Designing an antibody Fv against a bacterial response regulator

This site mixes charged, polar and greasy side chains across helices and loops, so a binder must pair charges and cover nonpolar patches without crowding either. The target is a two-component system response regulator from a Candidatus Omnitrophica bacterium. All structures and binding effects here are computed, and none is measured.

Target: MTDKKRILIVEDEKAMVDMLTIRLAKDGNYEIISAYDGQEGLQMAQKQNPDLIILDLMLPKLDGYKVCRMLKFSDIHKNIPIIIYSARTQEHDKKLAQECGADAYIPKTLGQSVLVDKIKKILSS

Starting Fv: VH: QVQLQESGPGLVKPSETLSLTCTVSGSSVNDIEVHWVRQPPGKGLEGLGVIALSGYISYNSALMSRVTISKDNSKSQVSLKMSSLTAADTAVYYCARDLLEGYMDVWGQGTTVTVSS VL: DIQMTQSPSSLSASLGDRVTISCSASQGISNLLNWYQQKPDGTVKLLIYYASKLQSGVPSRFSGSGSGTDYTLTISSLQPEDIATYYCQQGLSTMATFGGGTKLEIK

The two are predicted to dock like this:
């Protein structure tokens, strides 16, 4: 378990994926894999067993709440940490993410440093 | 106890716009997805679309230019509008609840819409 | 678009028979395959979700199996109340798509 940690980014905007990948490369030795819609994200999580998932809510084909719920209620995949990283900031959105089983909810408005710190905390446990 | 009930016109003329509502009782429309599904006479079930809770809207690709789905929290309603009706749009229209699990566990009784030629 | 192909389109069987209905998806759907029963009066209800999980209140003679792209609904001993049309539906995408249906009749 000292090998390179695998992080799956599920995000439909390629520019955002590229920015997160660059930022994570600066802050740690991570293997980054990416999905650009919820369908692909769910199936990659199931097939590639990432150590952590960064998950946007607003995704084509299968929304992020469903991705989170389906993974967390699976006996096989429920232990994969999921950080929801979203532009949505309402209290209802946070409650719904918690009910879907998300391990953390980080608004995109707080910036990438908050996300990076949370990733480090979860993966060093 | 969640219940869904479709309402709308029984008869509509070609080229007009269909407006249907699904009234949800026993749950907030902000906590569920409501799918619209139709069934033409003698044919199978055809999904029309849904508003995901994230705000993303998914429409049947064959119909997406004519279909609009919206919700109104204050009335506990999800609405379907379909423009440019033809006889091919004659069907029973259903709404159905999805609790974010990818299956529809509660269905309305359906409402019959006939598009007269 | 995930296309669902269902067979047979109609089926006639005797009471007590074992009935099998097949459903195929155009791509792998991660066991997110659901089965519905539509009674002749138009009433629709969920039977099976996630390929094999039985919905509450559904008789145990109904079962589901399969993985990847290929799924099956089985009725172990056909009863008179099972006269209906059966539909599969994929739950992988938010936009639900259905198989063409299987109309089940008693001989």

Binder residues are marked HC (heavy chain) or LC (light chain), and unmarked residues are the target's. Numbering is sequential along each chain. Each mutant is built on and compared with the current lead, initially the starting Fv.

Mutant 1. If we swap in LC S30L, is the binder predicted to hold the target any differently? Result: Yes, it loses hold badly. LC Ser30, in CDR-L1, hydrogen-bonds to Gln46. Leucine's side chain cannot, which may explain why no reliable binding arrangement emerges.

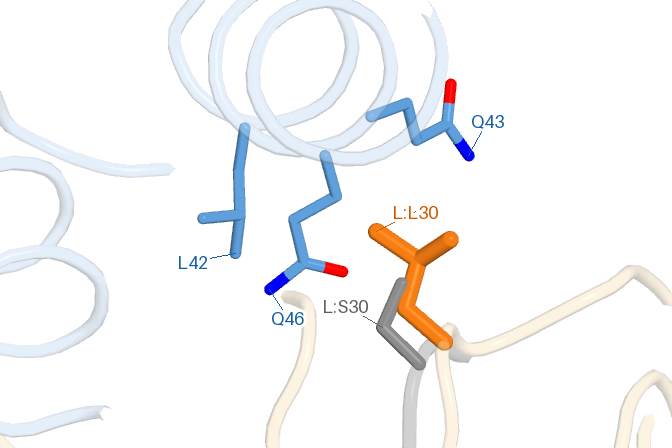
LC S30L beside Leu42, Gln43 and Gln46, with the old side chain gray, the new one orange and target residues blue. Each close-up shows one of several predicted models, with close polar atoms joined by dashes; the text follows the consensus of the predictions, so the two can differ.

Mutant 2. Choose one label for the predicted effect of HC D31Y: beneficial, detrimental or neutral. Result: Beneficial. In CDR-H1, HC Asp31 only grazes His92, whereas tyrosine rests against Leu96 and Glu99. The larger ring probably covers helix surface that aspartate cannot reach. Among other shifts, HC Ser54 gains a hydrogen bond to Asp63 and HC Asn30 loses its backbone bond to His92. This becomes the current lead.

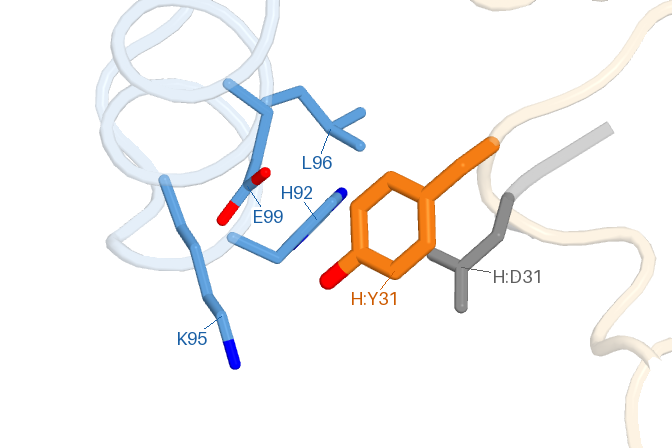
HC D31Y with His92, Lys95, Leu96 and Glu99.

Mutant 3. Classify LC Y49S by its predicted effect: affinity-enhancing, affinity-reducing or neutral. Result: Affinity-reducing. The framework residue LC Tyr49 brushes Phe73, and serine makes no lasting contact. HC Leu100 also leaves Arg69, although new hydrogen bonds form to Asp12 and Arg69. The ring may support neighboring loops, but the contacts alone do not settle this.

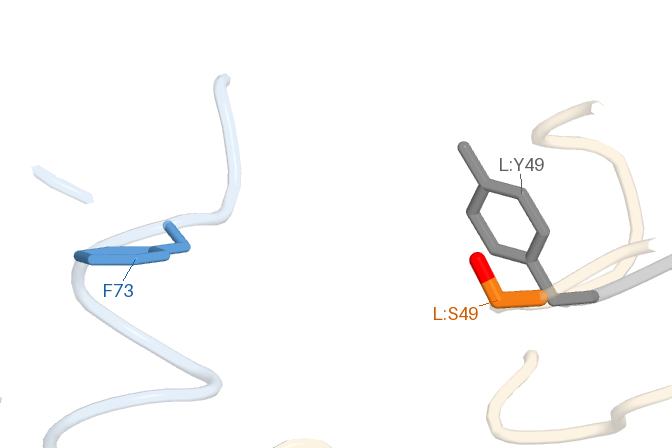
LC Y49S near Phe73.

Mutant 4. Does HC S54N + E101D change the modelled hold on the target? Result: Yes, it weakens sharply. HC Ser54, in CDR-H2, hydrogen-bonds to Asp63 and Arg88 and lies against Tyr65. HC Glu101, in CDR-H3, forms a salt bridge with Arg69 and touches Phe73. The mutant has no dependable placement, and this pair cannot show which swap is responsible.

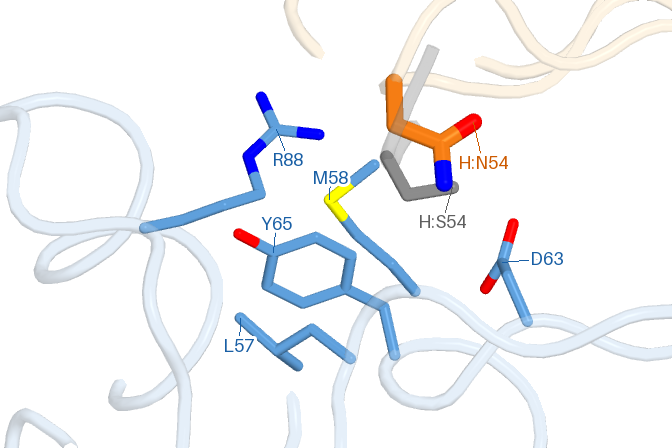
HC S54N among Leu57, Met58, Asp63, Tyr65 and Arg88.

Mutant 5. Is HC E101D alone predicted to be beneficial, detrimental or neutral? Result: Strongly detrimental. The complex again becomes uncertain. Aspartate keeps the charge but is one carbon shorter, so in this version of the loop it may reach Arg69 and Phe73 poorly. This swap alone could account for mutant 4.

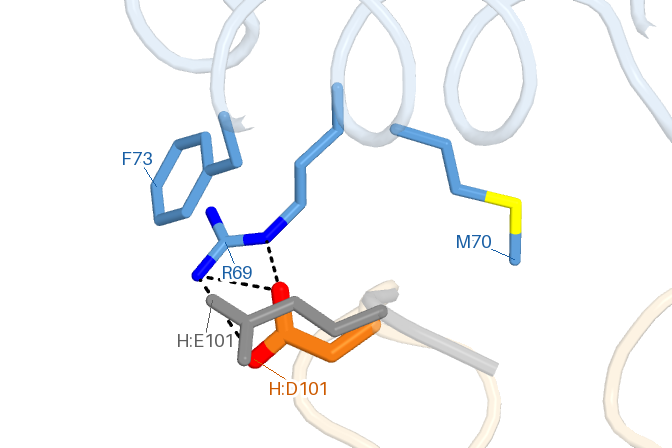
HC E101D facing Arg69, Met70 and Phe73.

Mutant 6. Classify LC T94R by its expected effect on affinity. Result: Strongly affinity-reducing. LC Thr94, in CDR-L3, hydrogen-bonds to the backbone of Lys61 through both its main chain and its side chain. With arginine, no convincing complex forms. A long, positive side chain plausibly disturbs this close approach.

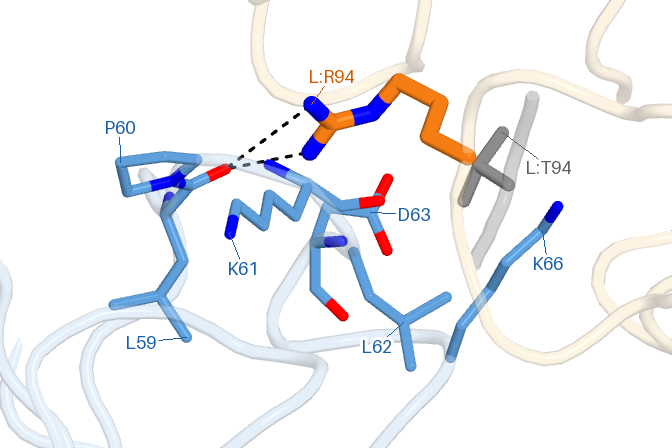
LC T94R beside Lys61, Leu62, Asp63 and Lys66.

Mutant 7. If we swap in HC S54N + LC L92F, does the predicted hold change? Result: Yes, much of it is lost. Before the swaps, HC Ser54 bonds to Asp63 and Arg88, and LC Leu92 in CDR-L3 leans on Gln39 and Gln43. Afterward, the binder cannot be placed reliably. Asparagine appears in a second losing pair, which raises suspicion without isolating it.

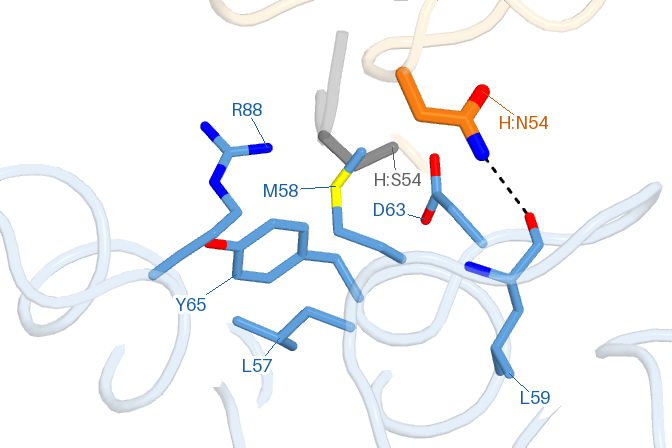
HC S54N with Leu57, Met58, Asp63, Tyr65 and Arg88.

Mutant 8. Which label fits the computed effect of LC T94Y: beneficial, detrimental or neutral? Result: Strongly detrimental. Threonine's bonds to Lys61 again give way to an unresolved interface. Since neutral tyrosine fares as poorly as arginine, bulk or the loss of the short hydroxyl side chain is a likelier cause than charge.

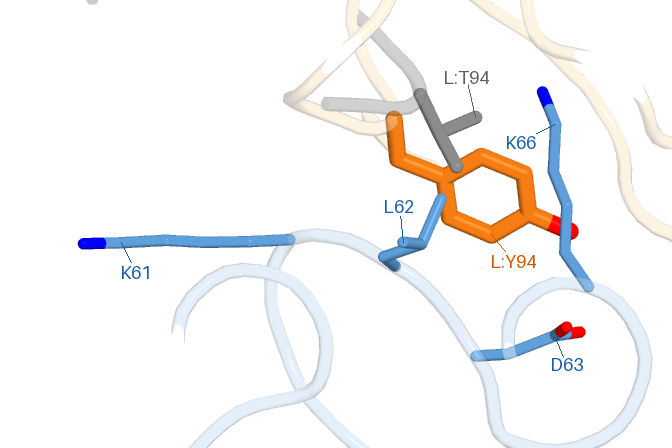
LC T94Y laid onto the earlier design's pose, near Lys61, Leu62, Asp63 and Lys66.

Mutant 9. Classify HC D98V + E101D as affinity-enhancing, affinity-reducing or neutral in prediction. Result: Affinity-enhancing. HC Asp98, in CDR-H3, gives up its salt bridge to Lys66, which valine only skims. HC Asp101 keeps the bridge to Arg69 but not the Phe73 contact. HC Tyr31 gains contact with His92 and Lys95, while LC Leu92 loses Gln43. Because HC E101D alone fares badly, valine seems to make the shorter acid workable, perhaps by reshaping the loop. HC D98V is never tested alone. Both swaps enter the current lead.

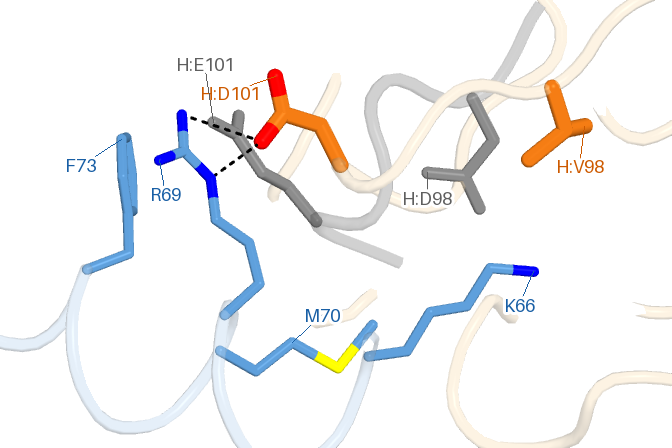
HC D98V + E101D with Lys66, Arg69, Met70 and Phe73.

Mutant 10. With HC E33V + LC S30D, is the binder expected to hold on any differently? Result: Yes, far less well. HC Glu33, in CDR-H1, sits near the like-charged Asp63 but bridges to Lys66, and valine makes no stable contact. LC Asp30 trades serine's bond to Gln46 for contact with Met70. HC Leu100 moves from Glu99 and Cys100 to Lys66, and LC Tyr50 leaves Phe73. Either lost polar link could matter.

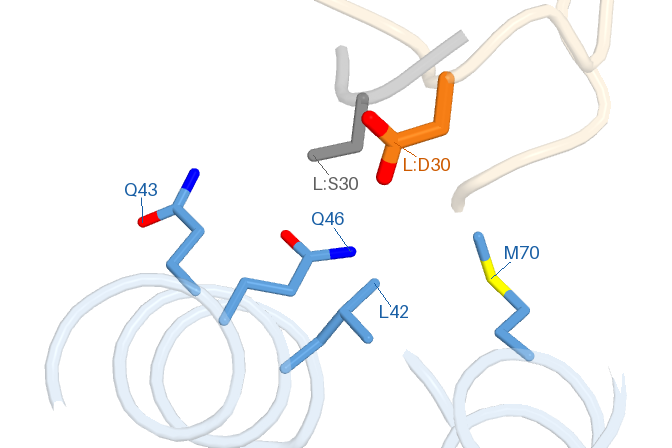
LC S30D with Leu42, Gln43, Gln46 and Met70.

Mutant 11. Label the predicted effect of HC G55V: beneficial, detrimental or neutral. Result: Strongly detrimental. HC Gly55 has only glancing contact with Met58 and Arg88, yet valine leaves the binding mode uncertain. Contacts explain little here. Glycine may allow a CDR-H2 turn that branched valine strains.

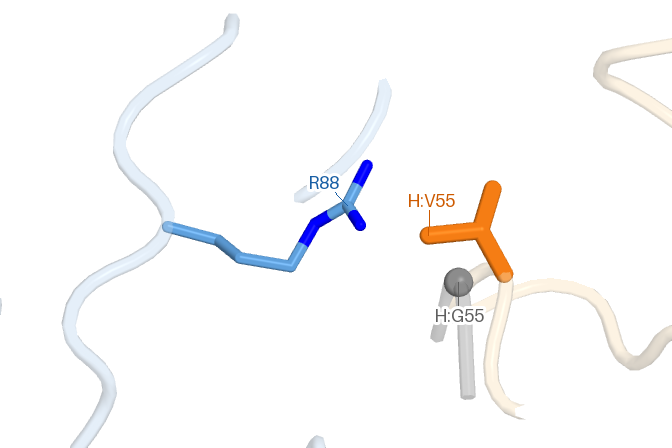
HC G55V near Arg88.

Mutant 12. Is HC A52N modelled as affinity-enhancing, affinity-reducing or neutral? Result: Strongly affinity-reducing. HC Ala52, in CDR-H2, sits against Asp63. Asparagine could in principle donate a hydrogen bond there, but no trustworthy arrangement appears, suggesting too little room.

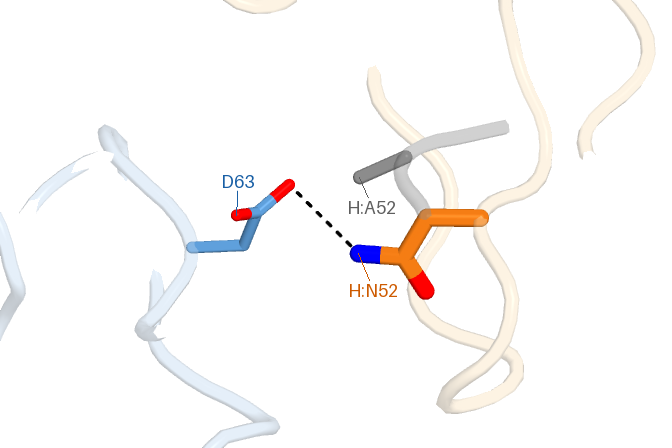
HC A52N beside Asp63.

Mutant 13. If we swap in HC E33L + S54I, does the computed hold change? Result: Yes, it drops steeply. HC Glu33 bridges to Lys66, and HC Ser54 nestles among Leu57, Met58, Asp63 and Tyr65. The mutant finds no settled position. Removing the charge, crowding the serine's niche or both could be responsible.

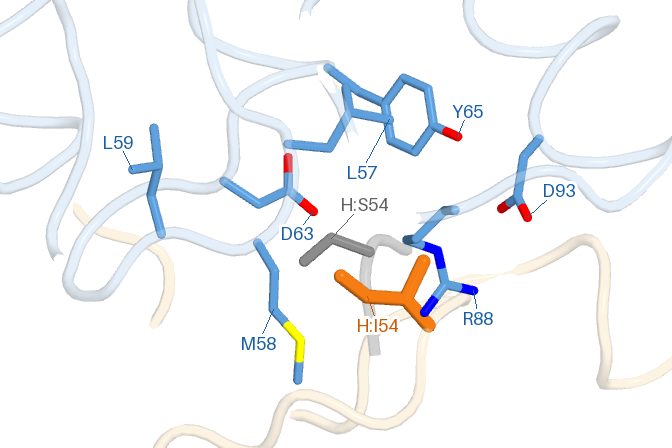
HC S54I laid onto the earlier design's pose, among Leu57, Met58, Asp63, Tyr65 and Arg88.

Mutant 14. Choose a label for the predicted effect of LC L92F: beneficial, detrimental or neutral. Result: Beneficial. LC Leu92 now touches only Gln39. Phenylalanine spreads across Gln39, Leu42 and Gln43 and adds a backbone hydrogen bond to Gln39, so its broad ring appears to suit this helix face. That points toward HC S54N as the problem in mutant 7, although the backgrounds differ. This becomes the current lead.

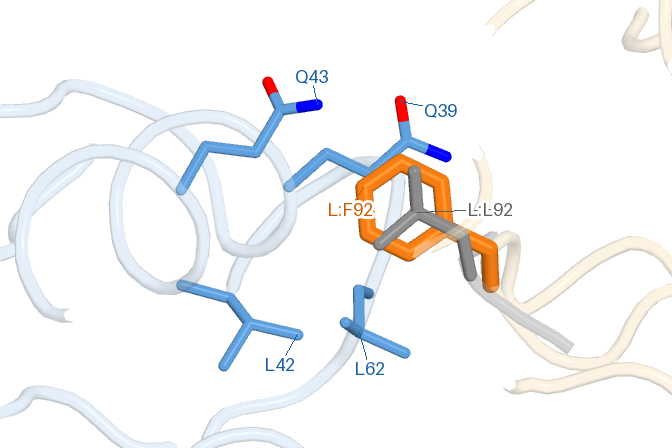
LC L92F with Gln39, Leu42, Gln43 and Leu62.

Mutant 15. Classify HC Y31E + S54T by its expected effect on affinity. Result: Strongly affinity-reducing. HC Tyr31 covers His92, Lys95 and Leu96, while HC Ser54 bonds through its backbone to Asp63 and Arg88. After the swaps, the modelled complex is unreliable. Glutamate removes the ring and threonine adds a methyl group in close quarters, but their effects cannot be separated.

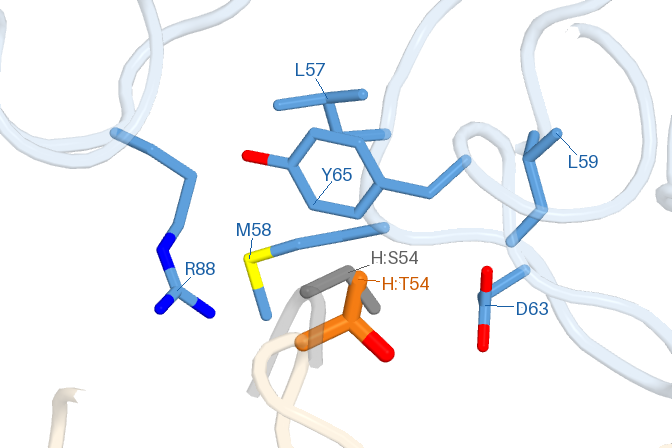
HC S54T among Leu57, Met58, Asp63, Tyr65 and Arg88.

The best design is mutant 14, carrying HC D31Y + D98V + E101D and LC L92F. It is predicted to bind far better than the start, with a confidently modelled interface.

Final Fv: VH: QVQLQESGPGLVKPSETLSLTCTVSGSSVNYIEVHWVRQPPGKGLEGLGVIALSGYISYNSALMSRVTISKDNSKSQVSLKMSSLTAADTAVYYCARVLLDGYMDVWGQGTTVTVSS VL: DIQMTQSPSSLSASLGDRVTISCSASQGISNLLNWYQQKPDGTVKLLIYYASKLQSGVPSRFSGSGSGTDYTLTISSLQPEDIATYYCQQGFSTMATFGGGTKLEIK

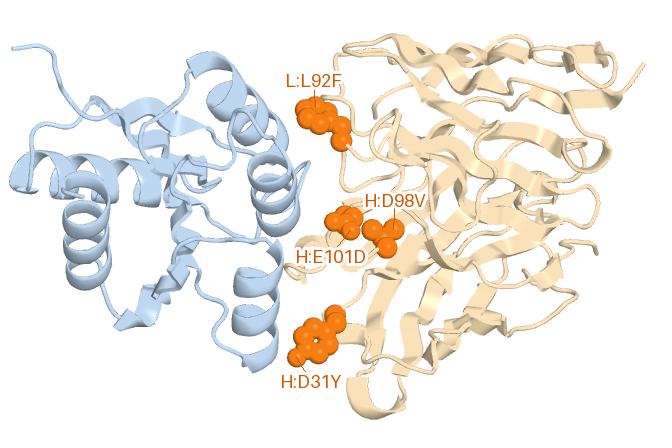
The final complex, with the target pale blue, the binder pale orange and side chains that differ from the start as orange spheres.

For this target, the predictions favor aromatic rings on two helical patches: HC Tyr31 over His92, Lys95 and Leu96, and LC Phe92 over Gln39, Leu42 and Gln43. They favor acids facing the basic residues, HC Glu33 at Lys66 and HC Asp101 at Arg69, though that aspartate succeeds only alongside HC Val98. HC Leu53, Tyr56 and Leu100 supply further packing, untested by swaps.

Near the loop from Leu57 to Asp63, the predictions favor small residues: HC Ala52, Ser54 and Gly55, and LC Thr94. They also favor keeping LC Ser30 for its bond to Gln46 and LC Tyr49 near Phe73. Avoid added bulk at the small positions and nonpolar replacements for HC Glu33, bearing in mind that HC Glu33 and Ser54 are changed only in pairs.